The target is the HTH-type transcriptional repressor YtrA from Oceanivirga.

Target sequence: MEFNNKSPIYIQIVDEIIDDIIKKKYVAGEKMISIRDLAVKYTINQNTAMKCLKELELLGIIENRRGIGYFLTEDSKKISSLKKEKVKTSIKNFIKDMSVAGFTKDEIIELIEKEYE

Starting nanobody, numbered sequentially along its chain: QVQLVESGGGVVQTGDSLMLSCTVSGHISDISTLGWFRQTPRKQREFVAAILSGSGFPIYGNSVKGRFTVSRDNAKNMVYLRMNSLKPEDTAVYFCAVALKFRYGVSDTELYDYWGQGTQVTVSS

In silico complex, binder last:
Amino acid sequence: MEFNNKSPIYIQIVDEIIDDIIKKKYVAGEKMISIRDLAVKYTINQNTAMKCLKELELLGIIENRRGIGYFLTEDSKKISSLKKEKVKTSIKNFIKDMSVAGFTKDEIIELIEKEYE
Amino acid sequence: QVQLVESGGGVVQTGDSLMLSCTVSGHISDISTLGWFRQTPRKQREFVAAILSGSGFPIYGNSVKGRFTVSRDNAKNMVYLRMNSLKPEDTAVYFCAVALKFRYGVSDTELYDYWGQGTQVTVSS
Repeated sequence: MEFNNKSPIYIQIVDEIIDDIIKKKYVAGEKMISIRDLAVKYTINQNTAMKCLKELELLGIIENRRGIGYFLTEDSKKISSLKKEKVKTSIKNFIKDMSVAGFTKDEIIELIEKEYE
Repeated sequence: QVQLVESGGGVVQTGDSLMLSCTVSGHISDISTLGWFRQTPRKQREFVAAILSGSGFPIYGNSVKGRFTVSRDNAKNMVYLRMNSLKPEDTAVYFCAVALKFRYGVSDTELYDYWGQGTQVTVSS
């Protein structure tokens, strides 16, 4: 994974992990990657890897079982809420880009419908 | 340009409840996250709670989880923090804050674009 300089590295990793969760690459209640393995996977130090897991825990996406590790939440509402936020952001950015390009709402809707054909 | 005004602070006793309000005005269509932080003298601002604008999904800091509830009223452009079972360690200036773009790191003060002036909460033993 290549990191950009627009946001902290740990936030970029969190975004990728959440994308993987949304794509159902993880099963509800599954044991998550350890701090050590996350650090190896992304070539980061363990403090940064811990920040990633702490952010996911704060969001309620993973749960710490003391002495065992982190586990993906079984609460699908938390996952779907984050999915809604990401989708909302993507739609807003798309609408801004289309408005800059001069498309009206009705033109955008027509184009979208055509792409689903 | 977003303006934030907190209200509802005051002096209460241990075990009491209090509700803070944050009125949000200005160009509010792009707000993604509404957060509450608190600060005691000589300490950095501590994350208290946040609510995601799109889903209404609440997020809580560990020290307040189970005692505090964040909520919003989109029609009035208000965010609330209901504080139950207050303790002397909850004594602080409470700030509301907003972020215009959704991104992770909701406890990171540097990701918030606008801040209110704060309201004092004092919990007597």

All structures and effects on binding described here are computed predictions, not measurements.

## Mutant 1

Q: What do S29N, S53N, S55N and Y104F do to the starting nanobody?

A: They are expected to reduce affinity. Originally, the nanobody's Y104 in CDR3 rests against target I11, V14, D15, I18 and L59, while its S55 in CDR2 hydrogen-bonds to target E85. The mutant cannot be placed reliably, so the cause is unclear, and the starting design remains the running best.

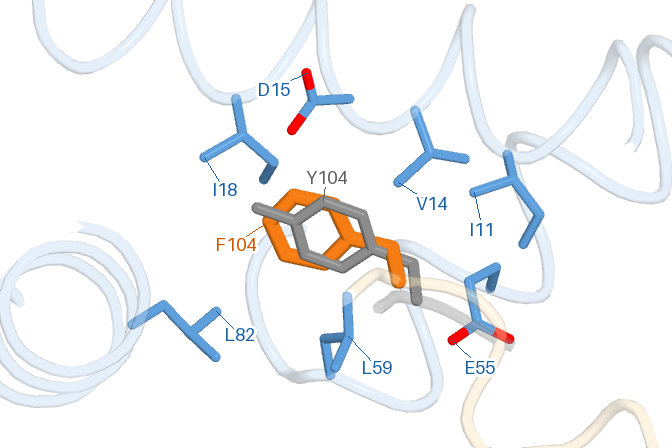
Y104F near target I11, D15 and I18, with the old side chain gray, the new one orange and target residues blue. The close-ups each come from a single predicted structure, whose polar contacts are dashed; the description keeps to bonds found in a majority of the models.

## Mutant 2

Q: What happens when G105V adds a side chain in CDR3?

A: The mutant is predicted to bind far better and becomes the running best. Glycine offers a backbone hydrogen bond to target E55, whereas valine nestles against target Y10, I11, V14 and E55. Covering this largely hydrophobic patch probably explains the gain. Neighbors adjust too: the nanobody's Y104 leaves target V14 and L59 and bonds to D19, and its V106 loses a backbone bond to target E55.

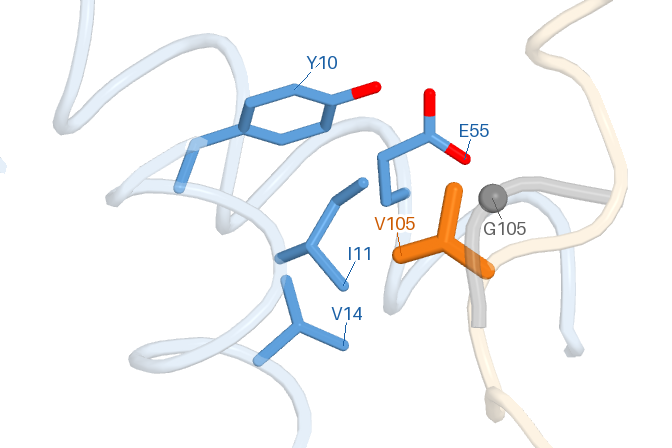
G105V among target Y10, I11, V14 and E55.

## Mutant 3

Q: How do S29D, S53K and Y104Q fare?

A: They are expected to reduce affinity sharply, and no reliable complex emerges. The two serines only graze the target, but the tyrosine lies against target D15, I18 and L82. Losing its broad ring is a plausible cause, though the mutations are not separated.

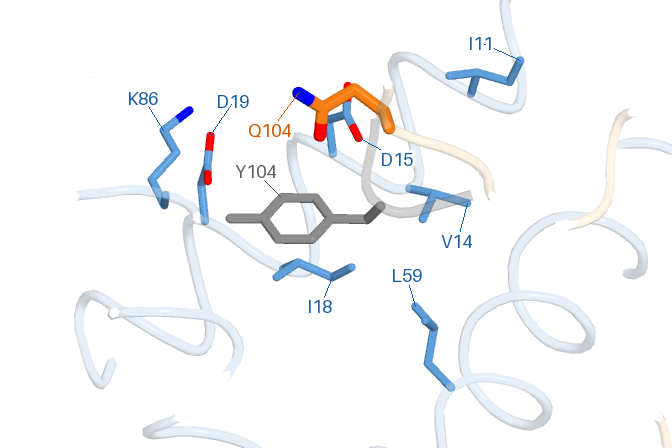
Y104Q laid onto the earlier pose, near target D15, I18 and D19.

## Mutant 4

Q: What about D30G, S32Y, F102W and Y104K?

A: This mutant is predicted to bind far worse, with no dependable placement. In CDR3, tryptophan enlarges a ring already touching target E85 and T89, and lysine puts a charge where tyrosine meets hydrophobic target I18 and L82. Either could upset the fit.

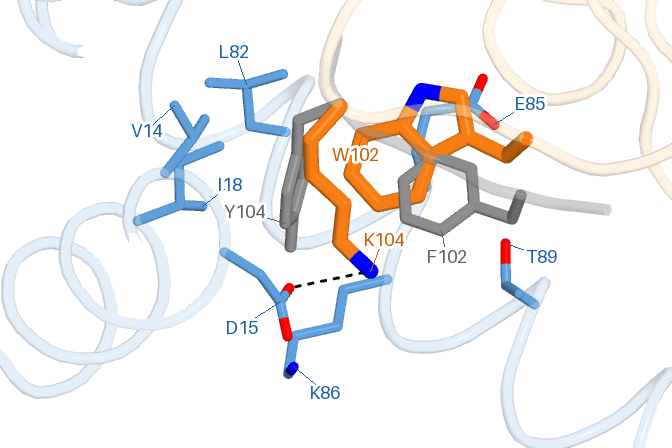
Y104K and F102W with target I18, L82, E85 and T89.

## Mutant 5

Q: What does S32Y do on its own?

A: Predicted affinity is about the same, so the mutation is not kept. The CDR1 serine only brushes target E85, while tyrosine reaches target T89 and K92 and hydrogen-bonds to N93. Meanwhile, the nanobody's Y104 loses its bond to target D19, which may offset the new contacts.

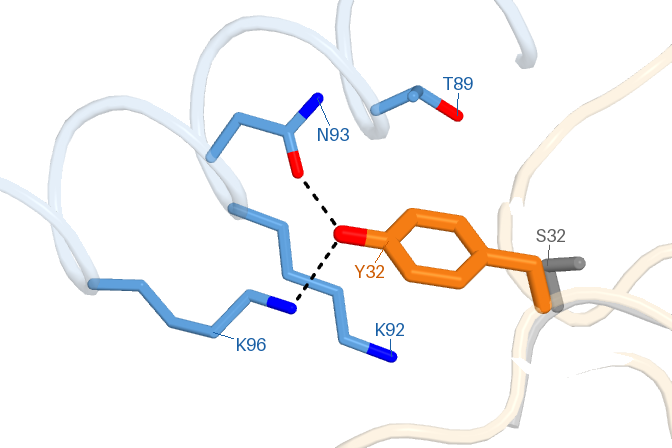
S32Y beside target T89, K92 and N93.

## Mutant 6

Q: How does the nanobody respond to D30L, G54L, R103K and Y104R?

A: A large drop in affinity is expected, and the bound position becomes uncertain. In the running best, the backbone of G54 bonds to target E85 and K88, a close approach that leucine might obstruct. Arginine also replaces the nanobody's aromatic contact with target I18 and L82.

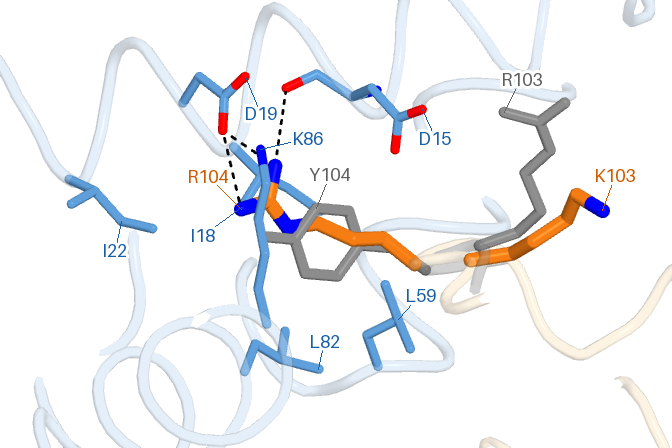
Y104R and R103K near target D15, I18, D19 and L82.

## Mutant 7

Q: What comes of D30S, F57Y and R103T?

A: Together they are expected to enhance affinity, and all three join the running best. In CDR2, tyrosine keeps phenylalanine's contacts with target K78, S81 and L82 and adds a hydrogen bond to the backbone of target L59. In CDR3, threonine keeps arginine's contact with target I11 and bonds to D15. The nanobody's Y104 trades its bond to target D19 for bonds to D15 and the L82 backbone.

Well-placed hydroxyl groups may explain the gain, since they add hydrogen bonds without giving up packing. The nanobody's S30 makes no lasting contact.

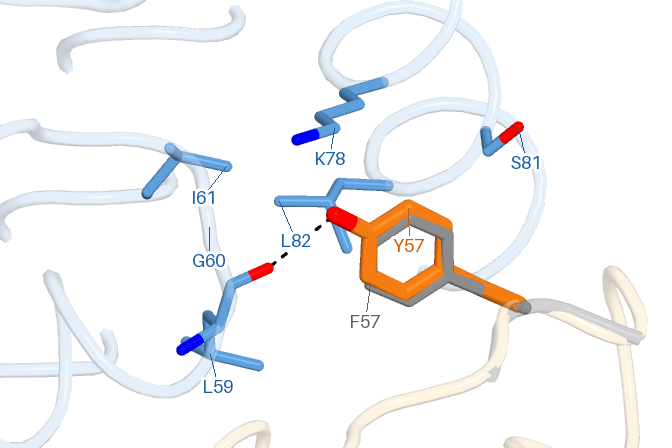
F57Y with target L59, K78, S81 and L82.

## Mutant 8

Q: What if S32Y comes with K101Q and T109P?

A: The mutant is predicted to bind about as well as the running best, which stays. Tyrosine again reaches target T89 and K92, glutamine gives up faint contacts with target K6 and S7, and nanobody position 109 has no steady contact either way.

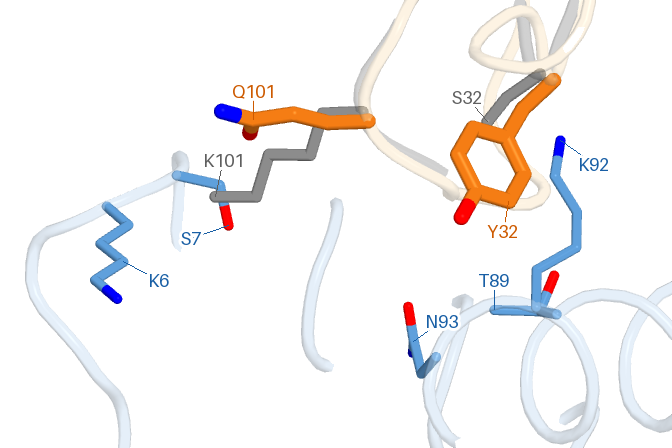
S32Y and K101Q with target K6, S7, T89 and K92.

## Mutant 9

Q: Where do S32K, Y57F, T103S and T109P lead?

A: They are expected to reduce affinity. Phenylalanine loses the bond to the target L59 backbone, and serine only skims target I11 and D15, which threonine engages. The new lysine touches target T89 and bonds to N93, but this and other added contacts apparently do not compensate.

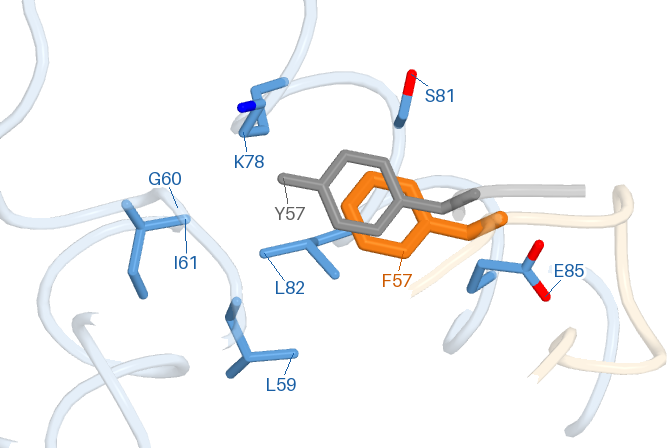
Y57F near target L59, K78, L82 and E85.

## Mutant 10

Q: What is the effect of Y57W, T103Y and Y104K?

A: Binding is predicted to be far worse, and the complex cannot be modelled with confidence. All three original residues combine packing with hydrogen bonds, reaching target L59, D15 and L82 between them. Larger rings and a flexible lysine probably cannot reproduce that geometry.

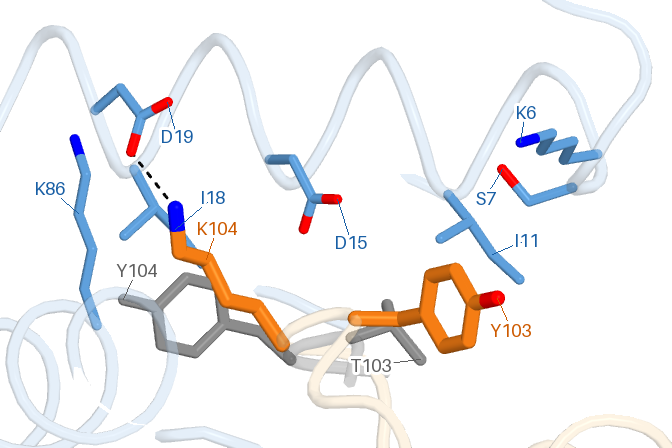
Y104K and T103Y near target I11, D15 and I18.

## Mutant 11

Q: How do G54N, Y57F, Y104F and L111F compare with the running best?

A: They are expected to reduce affinity greatly. Both tyrosines lose their hydroxyls, and their bonds to the target backbone at L59 and L82 disappear. So do the bonds from nanobody positions 103 and 104 to target D15. Asparagine adds bonds to target T89 and K92, and the nanobody's F111 reaches target P8, but the losses seem to matter more.

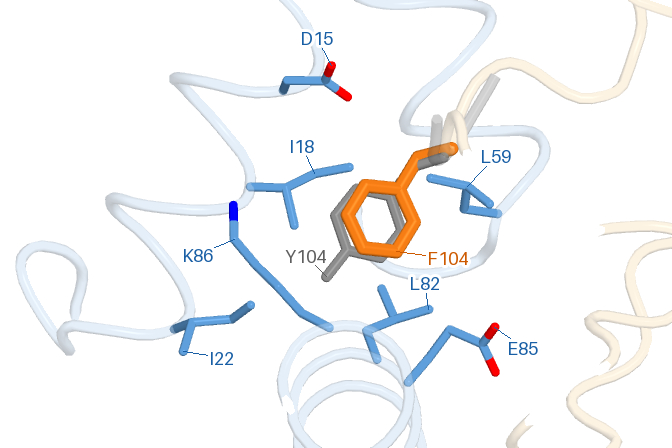
Y104F among target D15, I18, L82 and K86.

## Mutant 12

Q: What follows from S32Y, P58T, A99K and F102E?

A: This mutant is predicted to bind better and becomes the running best. Glutamate keeps phenylalanine's contact with target T89, leaves E85 and hydrogen-bonds to N93, while tyrosine now covers target E85 and T89. The nanobody's V106 and S107 gain backbone bonds to target E55.

S32Y alone makes little difference in an earlier background, so it may cooperate with F102E here. The nanobody's T58 and K99 have no steady target contact, but could help by shaping the loops.

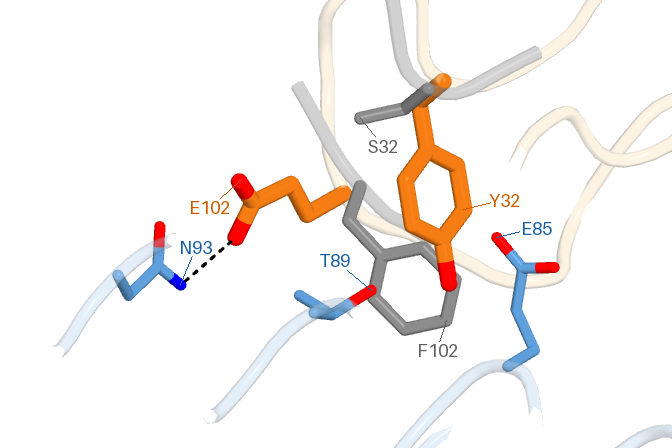
F102E and S32Y beside target E85, T89 and N93.

## Mutant 13

Q: What do Y32N, G54Y and V105R change?

A: They are expected to reduce affinity steeply, leaving no trustworthy pose. A long, charged arginine seems poorly suited to valine's place against target Y10, I11 and V14. Tyrosine could also crowd the spot where glycine approaches target E85 and K88.

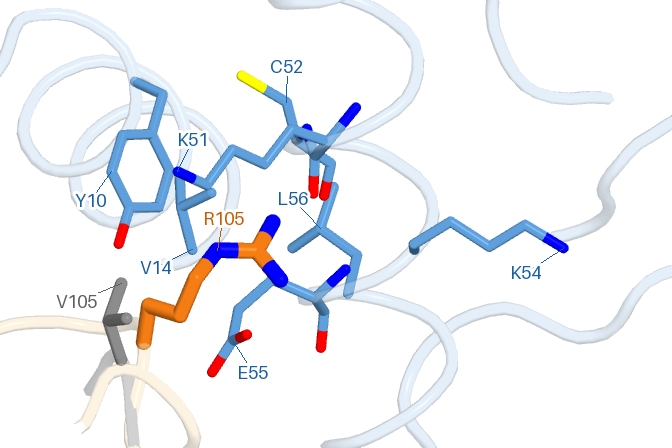
V105R laid onto the earlier pose, near target Y10, V14 and E55.

## Mutant 14

Q: How about S29H, S55Y, S107N and L111P?

A: The result is predicted to bind far worse, and its placement is unresolved. The three serines hydrogen-bond to target K92, E85 and E55 respectively, and the leucine touches target I11. Bulkier residues may not fit those polar sites, and proline may distort CDR3.

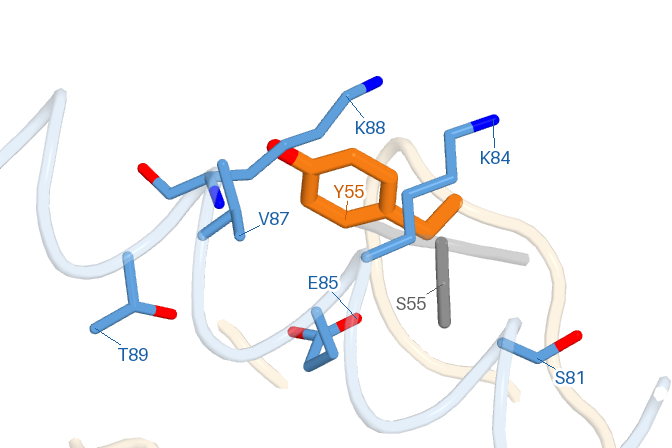
S55Y laid onto the earlier pose, beside target K84, E85 and K88.

## Mutant 15

Q: What happens with S53G, I59T and S107Y?

A: Affinity is expected to fall. Threonine replaces isoleucine's packing against target L58 with a bond to its backbone. Tyrosine reaches target K54 and L58 but gives up serine's side-chain bond to target E55. Glycine bonds to target K92, while the nanobody's S29 and Y32 lose their contacts. The exchange looks unfavorable overall, without one clear culprit.

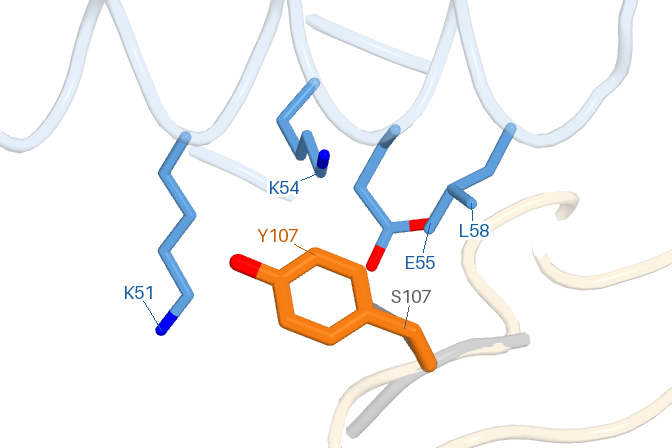
S107Y near target K54, E55 and L58.

## Mutant 16

Q: What does I59Y do alone?

A: It is expected to reduce affinity. The CDR2 isoleucine touches both target L58 and L59, whereas tyrosine keeps only L59. Nearby, the nanobody's Y57 loses its bond to the target backbone, and its S55 loses packing against target K84 and E85. The larger ring seems to unsettle CDR2, despite some new CDR3 contacts.

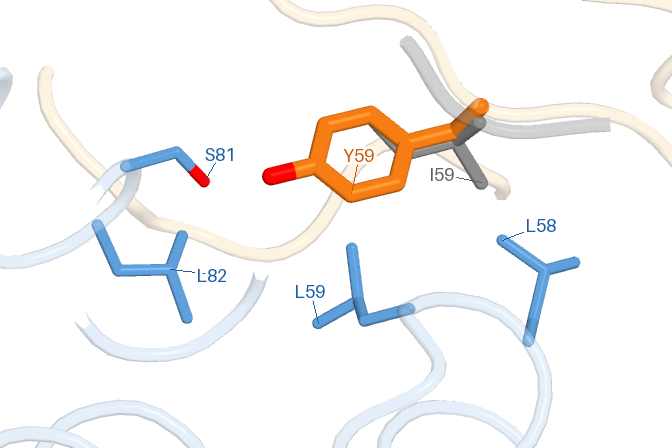
I59Y beside target L58 and L59.

## Mutant 17

Q: How does a mutant with S53Y, Y57F and T103N perform?

A: It is predicted to bind far worse. Phenylalanine and asparagine preserve the packing but lose the bonds to target L59 and D15, and the nanobody's Y104 loses its bond to target L82. The new tyrosine, like serine, hardly meets target E85. This again suggests that packing cannot stand in for those hydrogen bonds.

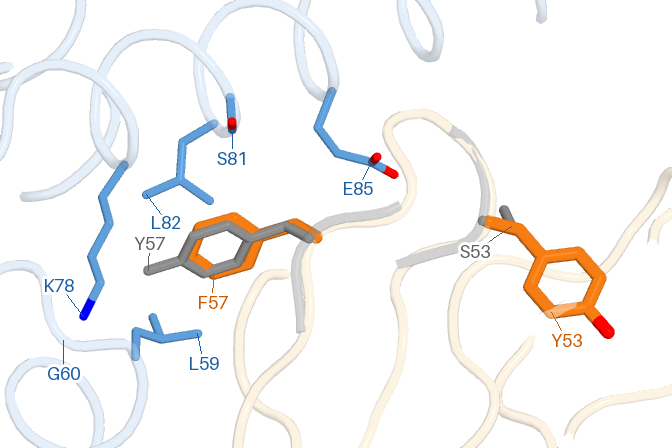
Y57F and S53Y with target L59, S81, L82 and E85.

## Mutant 18

Q: What results from L52N, Y57L, I59V and S107F?

A: A large reduction in affinity is expected. Leucine loses target K78 and the bond to L59, valine no longer reaches target L58, and phenylalanine swaps hydrogen bonds to target E55 for packing. Asparagine gains a bond to target E85, apparently too little to make up for these losses.

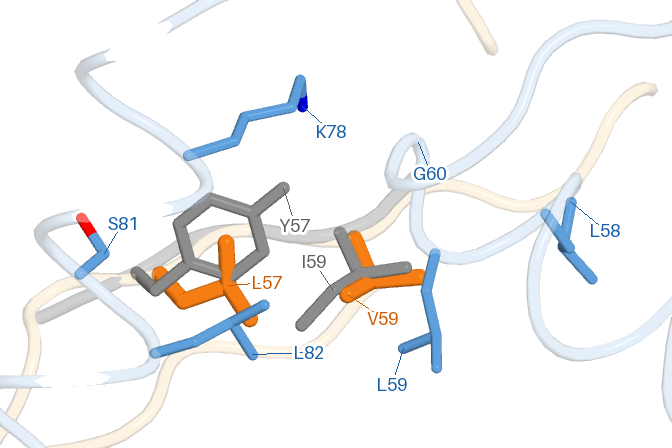
Y57L and I59V near target L58, L59, K78 and L82.

## What YtrA wants from a binder

The overall best is mutant 12, which carries D30S, S32Y, F57Y, P58T, A99K, F102E, R103T and G105V. It is predicted to bind far better than the starting nanobody, with a confidently modelled interface.

Final sequence: QVQLVESGGGVVQTGDSLMLSCTVSGHISSIYTLGWFRQTPRKQREFVAAILSGSGYTIYGNSVKGRFTVSRDNAKNMVYLRMNSLKPEDTAVYFCAVKLKETYVVSDTELYDYWGQGTQVTVSS

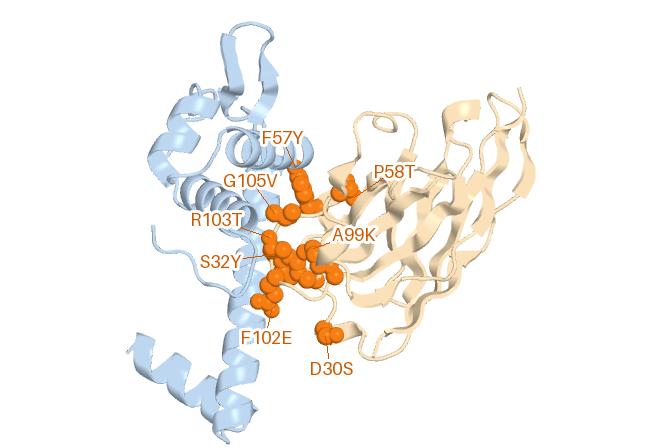
The final complex, with the target pale blue, the nanobody pale orange and the changed side chains as orange spheres.

In CDR3, the predictions favor a compact hydrophobic residue at position 105, against target Y10, I11 and V14. Valine there is the only gain traced to a single mutation. Beside it, they favor threonine at 103, bonding to target D15, and tyrosine at 104, meeting target I18 and the L82 backbone.

In CDR2, they favor tyrosine at 57 for its bond to the target L59 backbone, and isoleucine at 59 to span target L58 and L59. Small residues appear to suit the target's glutamates, with the nanobody's G54 and S55 at target E85 and its S107 at target E55. The nanobody's Y32 and E102 are favored near target T89, though only as part of a combination.

The predictions argue against a tyrosine at nanobody position 59. With less certainty, because the mutations come in groups, they also argue against replacing the tyrosines at 57 and 104, even with phenylalanine, putting a charge at 104 or 105, or adding bulk at 54, 55 or 107. Extra contacts are a poor trade when they disturb the packing and hydrogen bonds at the center of the interface.